A lysine projected from a loop of the target, flanked by a serine and a tyrosine, at the site where an antibody Fv was modelled to bind. The target was a nuclear transport factor 2 family protein from Bacteroidota. All structures and effects here were computed, not measured, with each outcome resting on how a prediction model scored the interface.

Target sequence: MKQIKQTIEAFVKGGDTNDKELLDKVVHPAYQNIQDGFFKEKGIYVISKTEYLDLVDKKTFGGSPRTIHYESLEQMGNIAIAKVVLESKYLKFFSTIVSVFESDRWLVISNIPIVEIKEPIA

Starting design: VH: EVQLVQSGAEVKKPGESLKISCKGSGYIFTGGFIGWVRQMPGKGLEWMGIIIPYFDVTRYSPSFQGQVTISADKSITTAYLQWSSLKASDTAMYYCARMVLQQGGDDILLWGQGTLVTVSS VL: DIVMTQTPLSSPVTLGQPASISCRSSQSLDNKYGTSDLSWLQQRPGQPPRLLIYEASNRFSGVPDRFSGSGAGTDFTLKISRVEAEDVGVYYCMQDTLLPMTFGGGTKVEIK

Predicted complex (target, then binder):
């Protein structure tokens, strides 16, 4: 539980600070970021580890600090599923983050964000 | 590489309609919001309102609510500022500006070159 | 609305000398992430505004290091260590803590 949260928080911090090296350490090689059109046209997009790290490194994604609130965290053996609410200046993220335990460590293998604009704006 | 290009200067009479444009290029259009800023002759900057294309959300500053229409066409990466009936007091320079929604580095806030609107009898 | 107050309104400066511009907000611009939602813009004569400083103290890419920003809470300062002829223009602070975003009234920097 504590180690799983540490991995998730490093994953979020890696995005928030555009830290490709941190993300590389905590993201599984088979990683998939699955999203409905965030920063792109509507529709389902699947983004690999390589693509995600590149987008963060180039500051196309990430770069704003976010707070983390856990709605749930369930561990099923070597798999953990977290539902979190992340909050930045303008955005609220309802994310499902899946982690796996391999080679004596937890790695993030999937992130499924649903993004809303925060109120009030105006 | 990232650019906001605005439509050319306009000379109009009171009561006429007008729609000016701001075309973005070199970035993901839906990754940010576009704001319109008025600068009256010899005066400072005022936010008029914003559009957030990804969410189809438009918000106006209180003094501009009901005075203009802000819109966008995602297919041509263009935002618009529109008047149904111009007044002489609408004479000003109008800028578009782009801000990122998730940010922490370069290209946070970029400005168009401006569109001068002159409304006179 | 957050009111942004700049001083001075005009800053005539001898070439090569420093300039200092103050911006005060009607409420704190500090956010829960440890930064301040304050930007400084430069508008040269006949040009659109451009970003100089974001998050109170971070210099935007390509901005000369003679420009520096400081401050937190409600009090912020832009400094130009050695004013050059190209620095003539109007400087604005801007907040994006709350919408609507608001600007300061501007400070005109000119060579005397």
């Amino acid at each position: 539980m504590k180690q799983i949260k540490q991995t998730i928080e490093a994953f979020v911090k890696g995005g928030d600070t555009n830290d490709k090296e941190l993300l590389d350490k905590v993201v599984h090689p088979a990683y998939q970021n699955i999203q409905d059109g965030f920063f792109k046209e509507k529709g389902i997009y699947v983004i690999s580890k390589t693509e995600y790290l590149d987008l963060v490194d180039k500051k196309t994604f990430g770069g704003s600090p976010r707070t983390i609130h856990y709605e749930s965290l369930e561990q099923m053996g070597n798999i953990a599923i977290a539902k979190v609410v992340l909050e930045s200046k303008y955005l609220k993220f309802f994310s499902t983050i899946v982690s796996v335990f391999e080679s004596d460590r937890w790695l993030v293998i999937s992130n499924i964000p649903i993004v809303e604009i925060k109120e009030p704006i105006a | 590489e990232v650019q906001l290009v605005q439509s050319g200067a306009e000379v109009k009479k009171p009561g006429e309609s007008l729609k000016i444009s701001c075309k973005g290029s070199g970035y993901i259009f839906t990754g940010g919001f576009i704001g319109w800023v008025r600068q009256m002759p010899g005066k400072g900057l005022e936010w008029m309102g914003i559009i957030i294309p990804y969410f189809d959300v438009t918000r106006y500053s209180p003094s501009f609510q009901g005075q203009v229409t802000i819109s966008a066409d995602k297919s041509i990466t263009t935002a618009y500022l529109q008047w149904s009936s111009l007044k002489a007091s609408d004479t000003a320079m109008y800028y578009c500006a782009r801000m990122v929604l998730q940010q922490g580095g370069d290209d946070i806030l970029l400005w168009g070159q401006g569109t001068l609107v002159t409304v006179s009898s | 609305d957050i009111v942004m107050t700049q001083t001075p309104l005009s800053s005539p400066v001898t070439l090569g000398q420093p300039a200092s511009i103050s911006c005060r907000s009607s409420q704190s611009l500090d956010n829960k992430y440890g930064t301040s939602d304050l930007s400084w813009l430069q508008q040269r004569p006949g040009q659109p505004p451009r970003l100089l400083i974001y998050e109170a103290s971070n210099r935007f890419s390509g901005v000369p290091d003679r420009f520096s920003g400081s401050g937190a809470g409600t009090d912020f300062t832009l400094k130009i260590s050695r004013v050059e002829a190209e620095d003539v223009g109007v400087y604005y602070c801007m907040q994006d803590t709350l919408l609507p975003m608001t600007f300061g009234g501007g400070t005109k920097v000119e060579i005397k």

Numbering ran sequentially along each chain, with no antibody scheme. Binder residues were labelled VH or VL, and the rest belonged to the target.

At the start, that lysine, Lys89, formed salt bridges with VL Asp37 and VL Asp96. CDR-H2 lay against the target strand from Val115 to Ile117, CDR-H3 reached Leu91 and the loop around Ser64, and CDR-H1 sat beside Phe39. Each mutant was made from the best design so far and compared with it.

Isoleucine in place of VL Asp37 gave a poorer predicted binder than the start. In CDR-L1, the aspartate had rested against Lys89 and paired with its charge. The mutant could not be placed reliably on the target, so its contacts were unknown, but a hydrocarbon side chain presumably deprived the lysine of a useful partner.

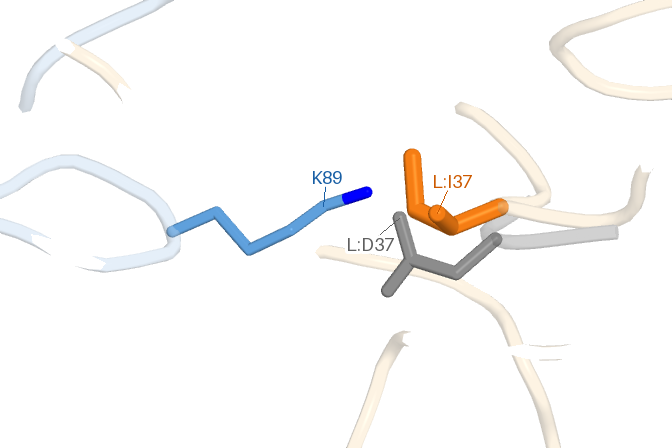
Isoleucine in place of VL Asp37, laid onto the earlier pose near Lys89, with the old side chain gray, the new one orange and target residues blue. Each close-up shows one of several predicted models, with close polar atoms joined by dashes; only those that persist from model to model count as bonds in the text.

With threonine in place of VH Gln102, the mutant scored below the starting design. This CDR-H3 glutamine had lain against Gly62 and Ser64, hydrogen bonding to the Ser64 backbone and to Ser88. No dependable pose emerged for the mutant. Threonine, though polar, was probably too short to bridge those separate target loops.

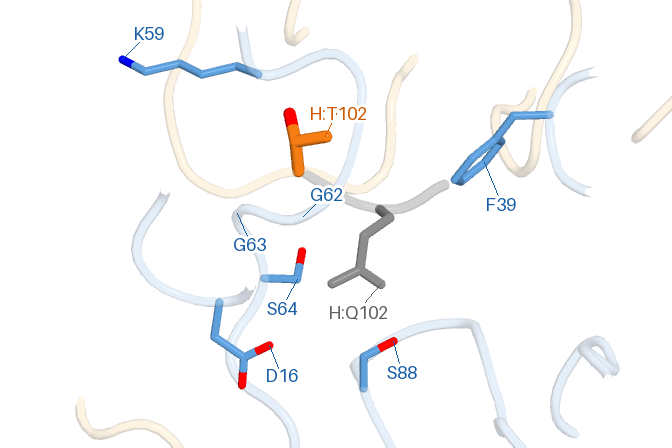
Threonine in place of VH Gln102, laid onto the earlier pose near Gly62, Gly63, Ser64 and Ser88.

Tryptophan in place of VH Leu101 made a far poorer predicted binder. The leucine, also in CDR-H3, had made a hydrophobic contact with Leu91, whereas the mutant's placement was uncertain. A plausible reading was that this position suited the compact, branched shape of leucine, which a broad indole ring could not imitate.

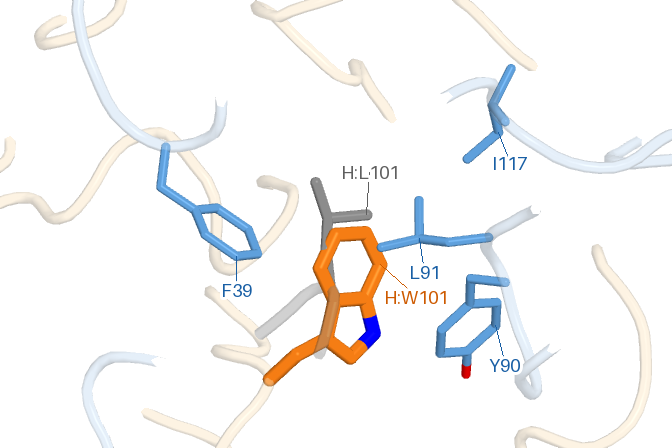
Tryptophan in place of VH Leu101, laid onto the earlier pose among Phe39, Tyr90, Leu91 and Ile117.

Phenylalanine in place of VL Tyr33 scored above the start and was carried forward. The CDR-L1 tyrosine had covered Pro65, Thr67 and Ser88 and hydrogen bonded to the Ser88 backbone. Phenylalanine gave up that bond, kept the packing and extended it to Arg66. Nearby, VH Gln102 traded packing against Ser64 for a backbone hydrogen bond, and VH Gln103 reached Thr60. The ring seemed to be the useful part; the hydroxyl may not have repaid the cost of shedding its water.

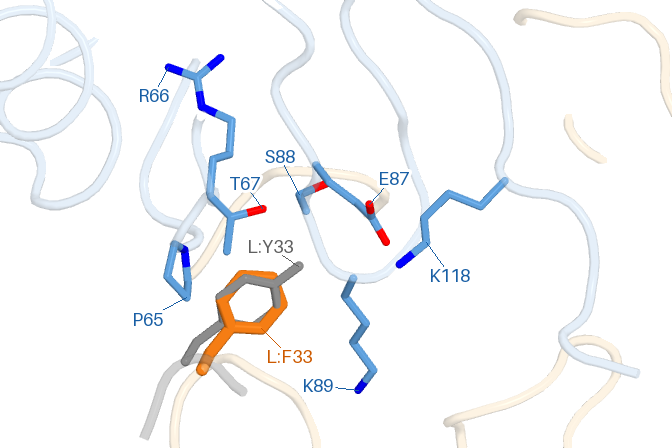
Phenylalanine in place of VL Tyr33, beside Pro65, Arg66, Thr67 and Ser88.

Methionine in place of VH Phe55 scored far below the best design so far. From CDR-H2, the phenylalanine had spread over Leu91, Val115, Glu116 and Ile117. The prediction offered no trustworthy arrangement for the mutant. This largely hydrophobic patch probably favored a wide, rigid ring over a thin, flexible chain.

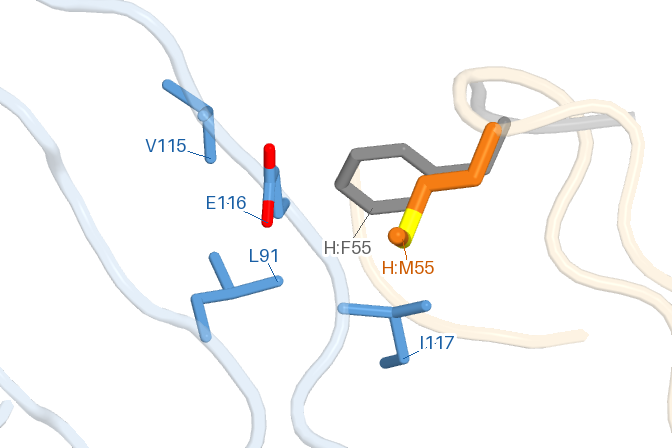
Methionine in place of VH Phe55, laid onto the earlier pose over Leu91, Val115, Glu116 and Ile117.

The mutant with asparagine in place of VH Tyr54 was a much poorer predicted binder. This CDR-H2 tyrosine had leaned on Gly37 while hydrogen bonding to the backbone of Asp36. The new pose was too uncertain to read. Because a glycine leaves the main chain open to a flat ring, the likely loss was both that close fit and the reach of the hydroxyl.

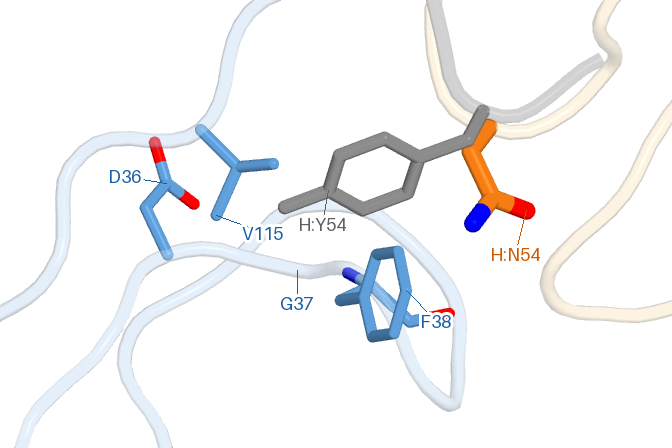
Asparagine in place of VH Tyr54, laid onto the earlier pose near Asp36, Gly37 and Phe38.

Serine in place of VL Asp96, in CDR-L3, scored below the best design so far. The aspartate had combined packing and a salt bridge at Lys89 with a hydrogen bond to Tyr90. Serine kept only hydrogen bonding to Lys89, apparently a poor substitute for a charge pair. Tyr90 also exchanged contact with VH Phe33 for contact with VH Leu101, and VL Lys32 came close to the like charge of Lys118.

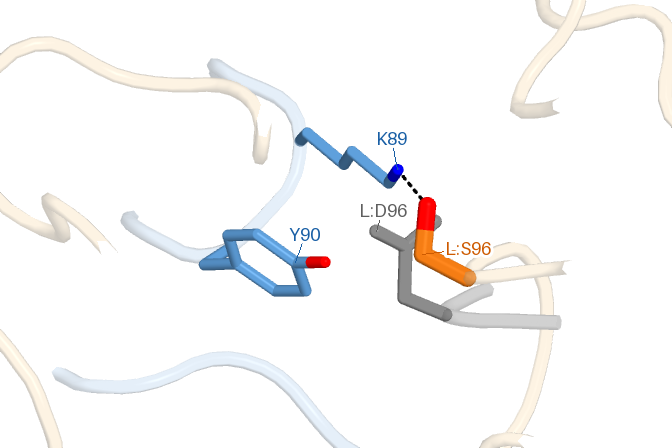
Serine in place of VL Asp96, next to Lys89 and Tyr90.

Lysine in place of VL Asp37 produced a far poorer predicted binder. The position had supplied a salt bridge to Lys89, and the mutant had no reliable pose. Charge offered a consistent explanation for both mutations here: isoleucine removed an attraction, while lysine probably added repulsion as well.

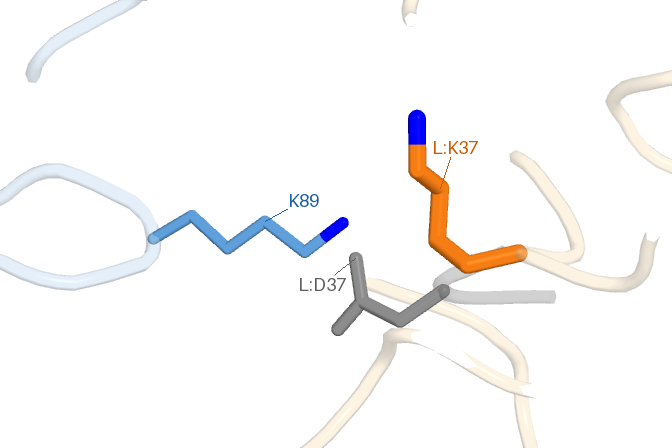
Lysine in place of VL Asp37, shown with the target's Lys89.

With aspartate in place of VH Ile28, the design was a poorer predicted binder. The CDR-H1 isoleucine had only grazed Phe39 and Thr60, whereas aspartate pressed against Thr60 and hydrogen bonded to it. VH Arg59 gained a salt bridge to Glu119, but VH Gln102 lost its contacts with Ser88 and Phe93, and VH Gln103 no longer packed against Thr60. The disturbance to CDR-H3 may have outweighed the new polar contacts.

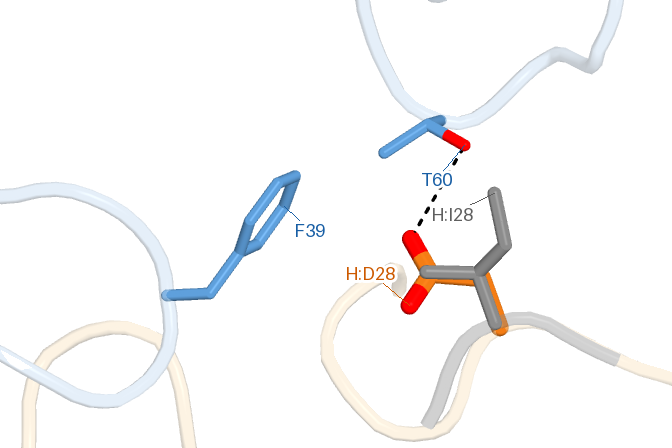
Aspartate in place of VH Ile28 near Phe39 and Thr60, with the old binder laid onto the new pose.

Methionine in place of VH Gly31 gave a better predicted binder and was kept. The glycine in CDR-H1 had made no consistent contact with the target. Methionine settled among Phe38, Phe39, Thr60 and Phe61, while VH Gln102 also reached Phe61 and lost its backbone hydrogen bond to Ser64. The gain probably came from fitting a pliable, nonpolar side chain against an underused aromatic cluster.

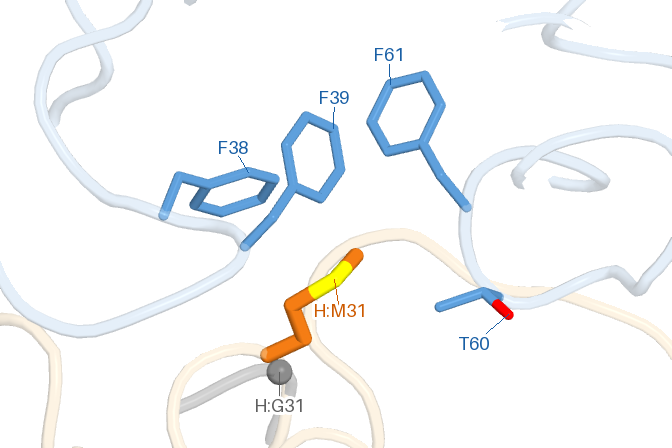
Methionine in place of VH Gly31, among Phe38, Phe39, Thr60 and Phe61.

Phenylalanine in place of VL Met101 scored above the best design so far and joined the retained mutations. In CDR-L3, the methionine had merely brushed Tyr90; the new ring rested against Pro120. VH Phe33 and VH Ile50 both gained contact with Ile121, and VH Tyr54 hydrogen bonded to the Phe38 backbone, although some packing at Phe61 and Lys89 was lost. The ring may have helped seat the target's C-terminal tail between VH and VL.

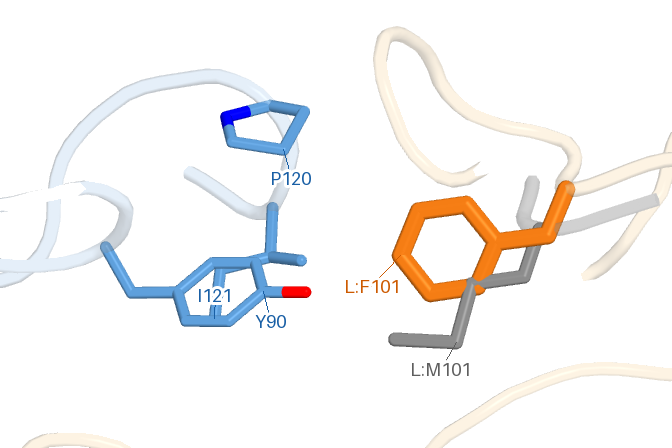
Phenylalanine in place of VL Met101, with Tyr90, Pro120 and Ile121.

The mutant with proline in place of VH Gly105 was a better predicted binder and became the best design so far. Direct contacts explained little, since the glycine had only skimmed Lys59 and the proline only skimmed Gly63. Their CDR-H3 neighbors changed more: VH Gln102 met Arg66, VH Gln103 hydrogen bonded to the Thr60 backbone, and VH Asp106 formed a salt bridge with Lys59. Proline's restricted backbone may have favored a loop shape that presented those residues well.

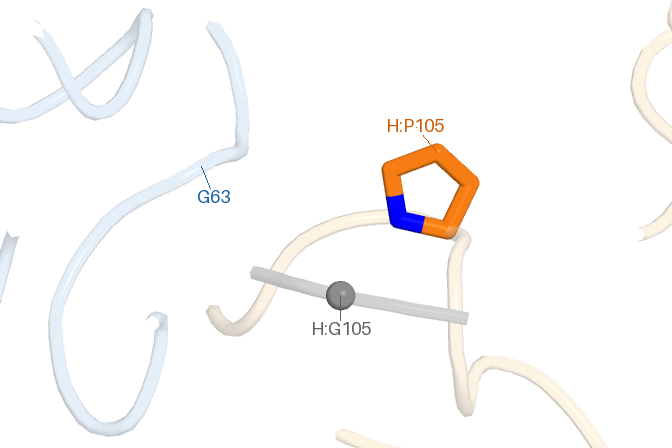
Proline in place of VH Gly105 near Gly63, with the old binder laid onto the new pose.

Phenylalanine in place of VH Ile28 scored far below the best design so far. By this stage the isoleucine lay against Phe39 and Thr60, but the ring found no lasting contact. Despite gains elsewhere, VH Met31 lost Phe61, and VH Ile50 and VH Ile52 lost Ile121. Together with the aspartate result, this suggested a position suited to a moderately sized aliphatic side chain.

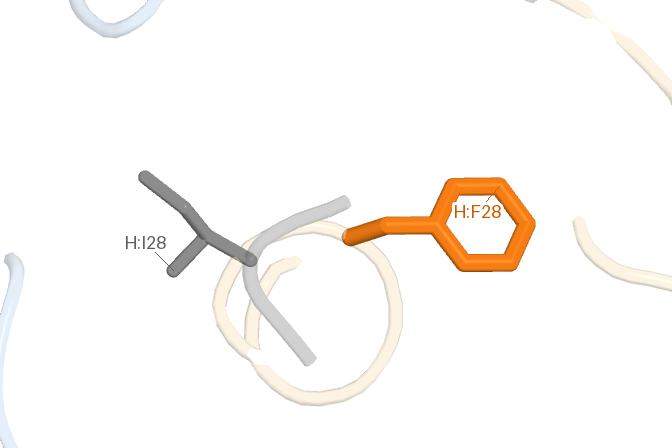
Phenylalanine in place of VH Ile28, with the old binder laid onto the new pose and no target residue near enough to draw.

Tyrosine in place of VH Gln103 yielded a poorer predicted binder. The glutamine had hydrogen bonded to the Thr60 backbone and, through its own backbone, to Ser64. Tyrosine instead lay against Phe38, Phe61 and Gly62. VH Gly104 also lost its main-chain bond to Gly62, and VH Gln102 lost Arg66. The aromatic packing seemed not to compensate for the hydrogen bonds that had aligned CDR-H3 with this loop.

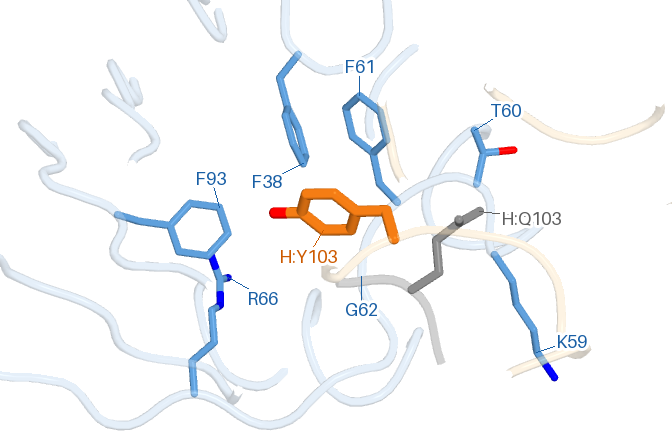
Tyrosine in place of VH Gln103, near Phe38, Thr60, Phe61 and Gly62.

With methionine in place of VH Leu101, the mutant scored far below the best design so far. Both side chains contacted Leu91, so the local contact did not explain the drop. The losses lay farther away, where VH Phe33 and VH Ile50 parted from Ile121 and VH Val57 from Ile117. Methionine's similar size suggested that leucine's branched shape helped set the fit of the surrounding interface.

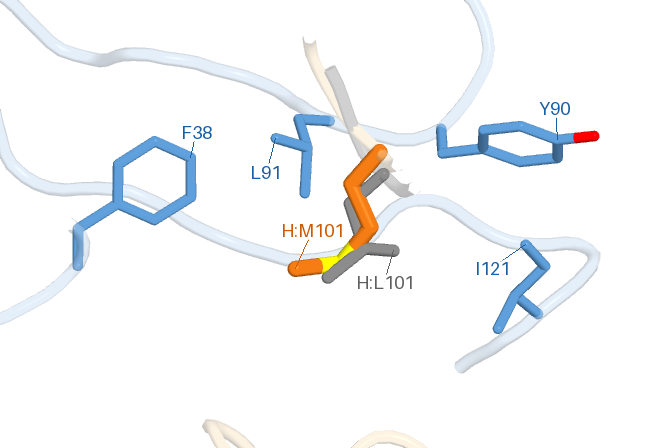
Methionine in place of VH Leu101, with Phe38, Tyr90, Leu91 and Ile121.

Lysine in place of VH Tyr54 made a much poorer predicted binder. The tyrosine had covered Gly37 and Phe38 and hydrogen bonded to the backbones of Asp36 and Phe38. Lysine lay against Ile117 instead, and the pose shifted, taking VH Met31 from Phe39 and Phe61 to Val115 and Glu116. As with asparagine, a polar group without the ring appeared unable to anchor this part of the binder.

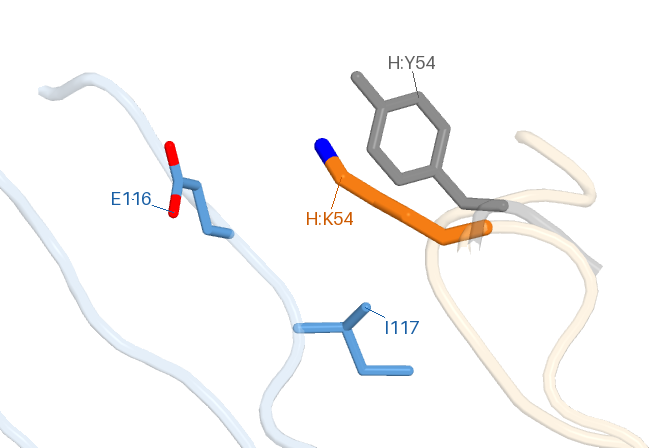
Lysine in place of VH Tyr54 near Glu116 and Ile117, with the old binder laid onto the new pose.

Tyrosine in place of VH Leu101 scored far below the best design so far. Contact with Leu91 persisted, but VH Ile28 lost Thr60, VH Met31 lost Phe61, and VH Gln102 lost its bond to the Ser64 backbone. Tryptophan, methionine and tyrosine thus all pointed to a need for leucine's particular shape, with any mismatch probably spreading to other contacts.

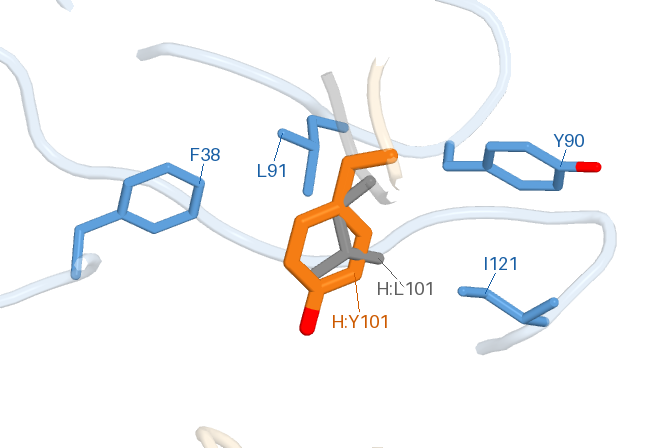
Tyrosine in place of VH Leu101, with Phe38, Tyr90, Leu91 and Ile121.

The best design overall carried phenylalanine in place of VL Tyr33, methionine in place of VH Gly31, phenylalanine in place of VL Met101 and proline in place of VH Gly105. It was a far better predicted binder than the start, and its interface was modelled with confidence.

Final design: VH: EVQLVQSGAEVKKPGESLKISCKGSGYIFTMGFIGWVRQMPGKGLEWMGIIIPYFDVTRYSPSFQGQVTISADKSITTAYLQWSSLKASDTAMYYCARMVLQQGPDDILLWGQGTLVTVSS VL: DIVMTQTPLSSPVTLGQPASISCRSSQSLDNKFGTSDLSWLQQRPGQPPRLLIYEASNRFSGVPDRFSGSGAGTDFTLKISRVEAEDVGVYYCMQDTLLPFTFGGGTKVEIK

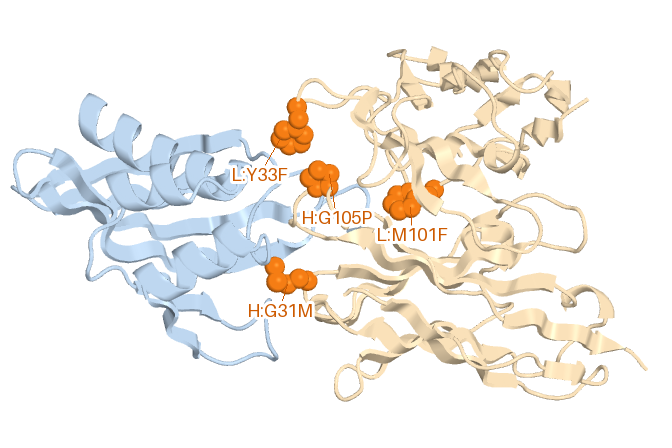
The whole final complex, with the target pale blue, the binder pale orange and the side chains that differed from the start as orange spheres.

Against this target, the predictions favored closely fitted hydrophobic side chains: leucine at VH 101 against Leu91, phenylalanine at VH 55 over Val115 to Ile117, and tyrosine at VH 54 along the backbone from Asp36 to Phe38. Every replacement tried at these positions scored far lower. Around them, the preferred choices were methionine at VH 31 among the target's phenylalanines, isoleucine at VH 28 beside Phe39 and Thr60, and phenylalanine at both VL 33 and VL 101, against Pro65 and Pro120 respectively.

On the polar side, the predictions favored aspartates at VL 37 and VL 96 to meet Lys89, glutamines at VH 102 and VH 103 to hydrogen bond with the loop from Thr60 to Ser64, and proline at VH 105, probably to shape CDR-H3. They disfavored neutral or positive replacements for those aspartates, a shorter side chain at VH 102, a ring at VH 103, and either a negative charge or a ring at VH 28. Even swapping one hydrophobic residue for another was predicted to be costly where the existing shape already appeared to fit.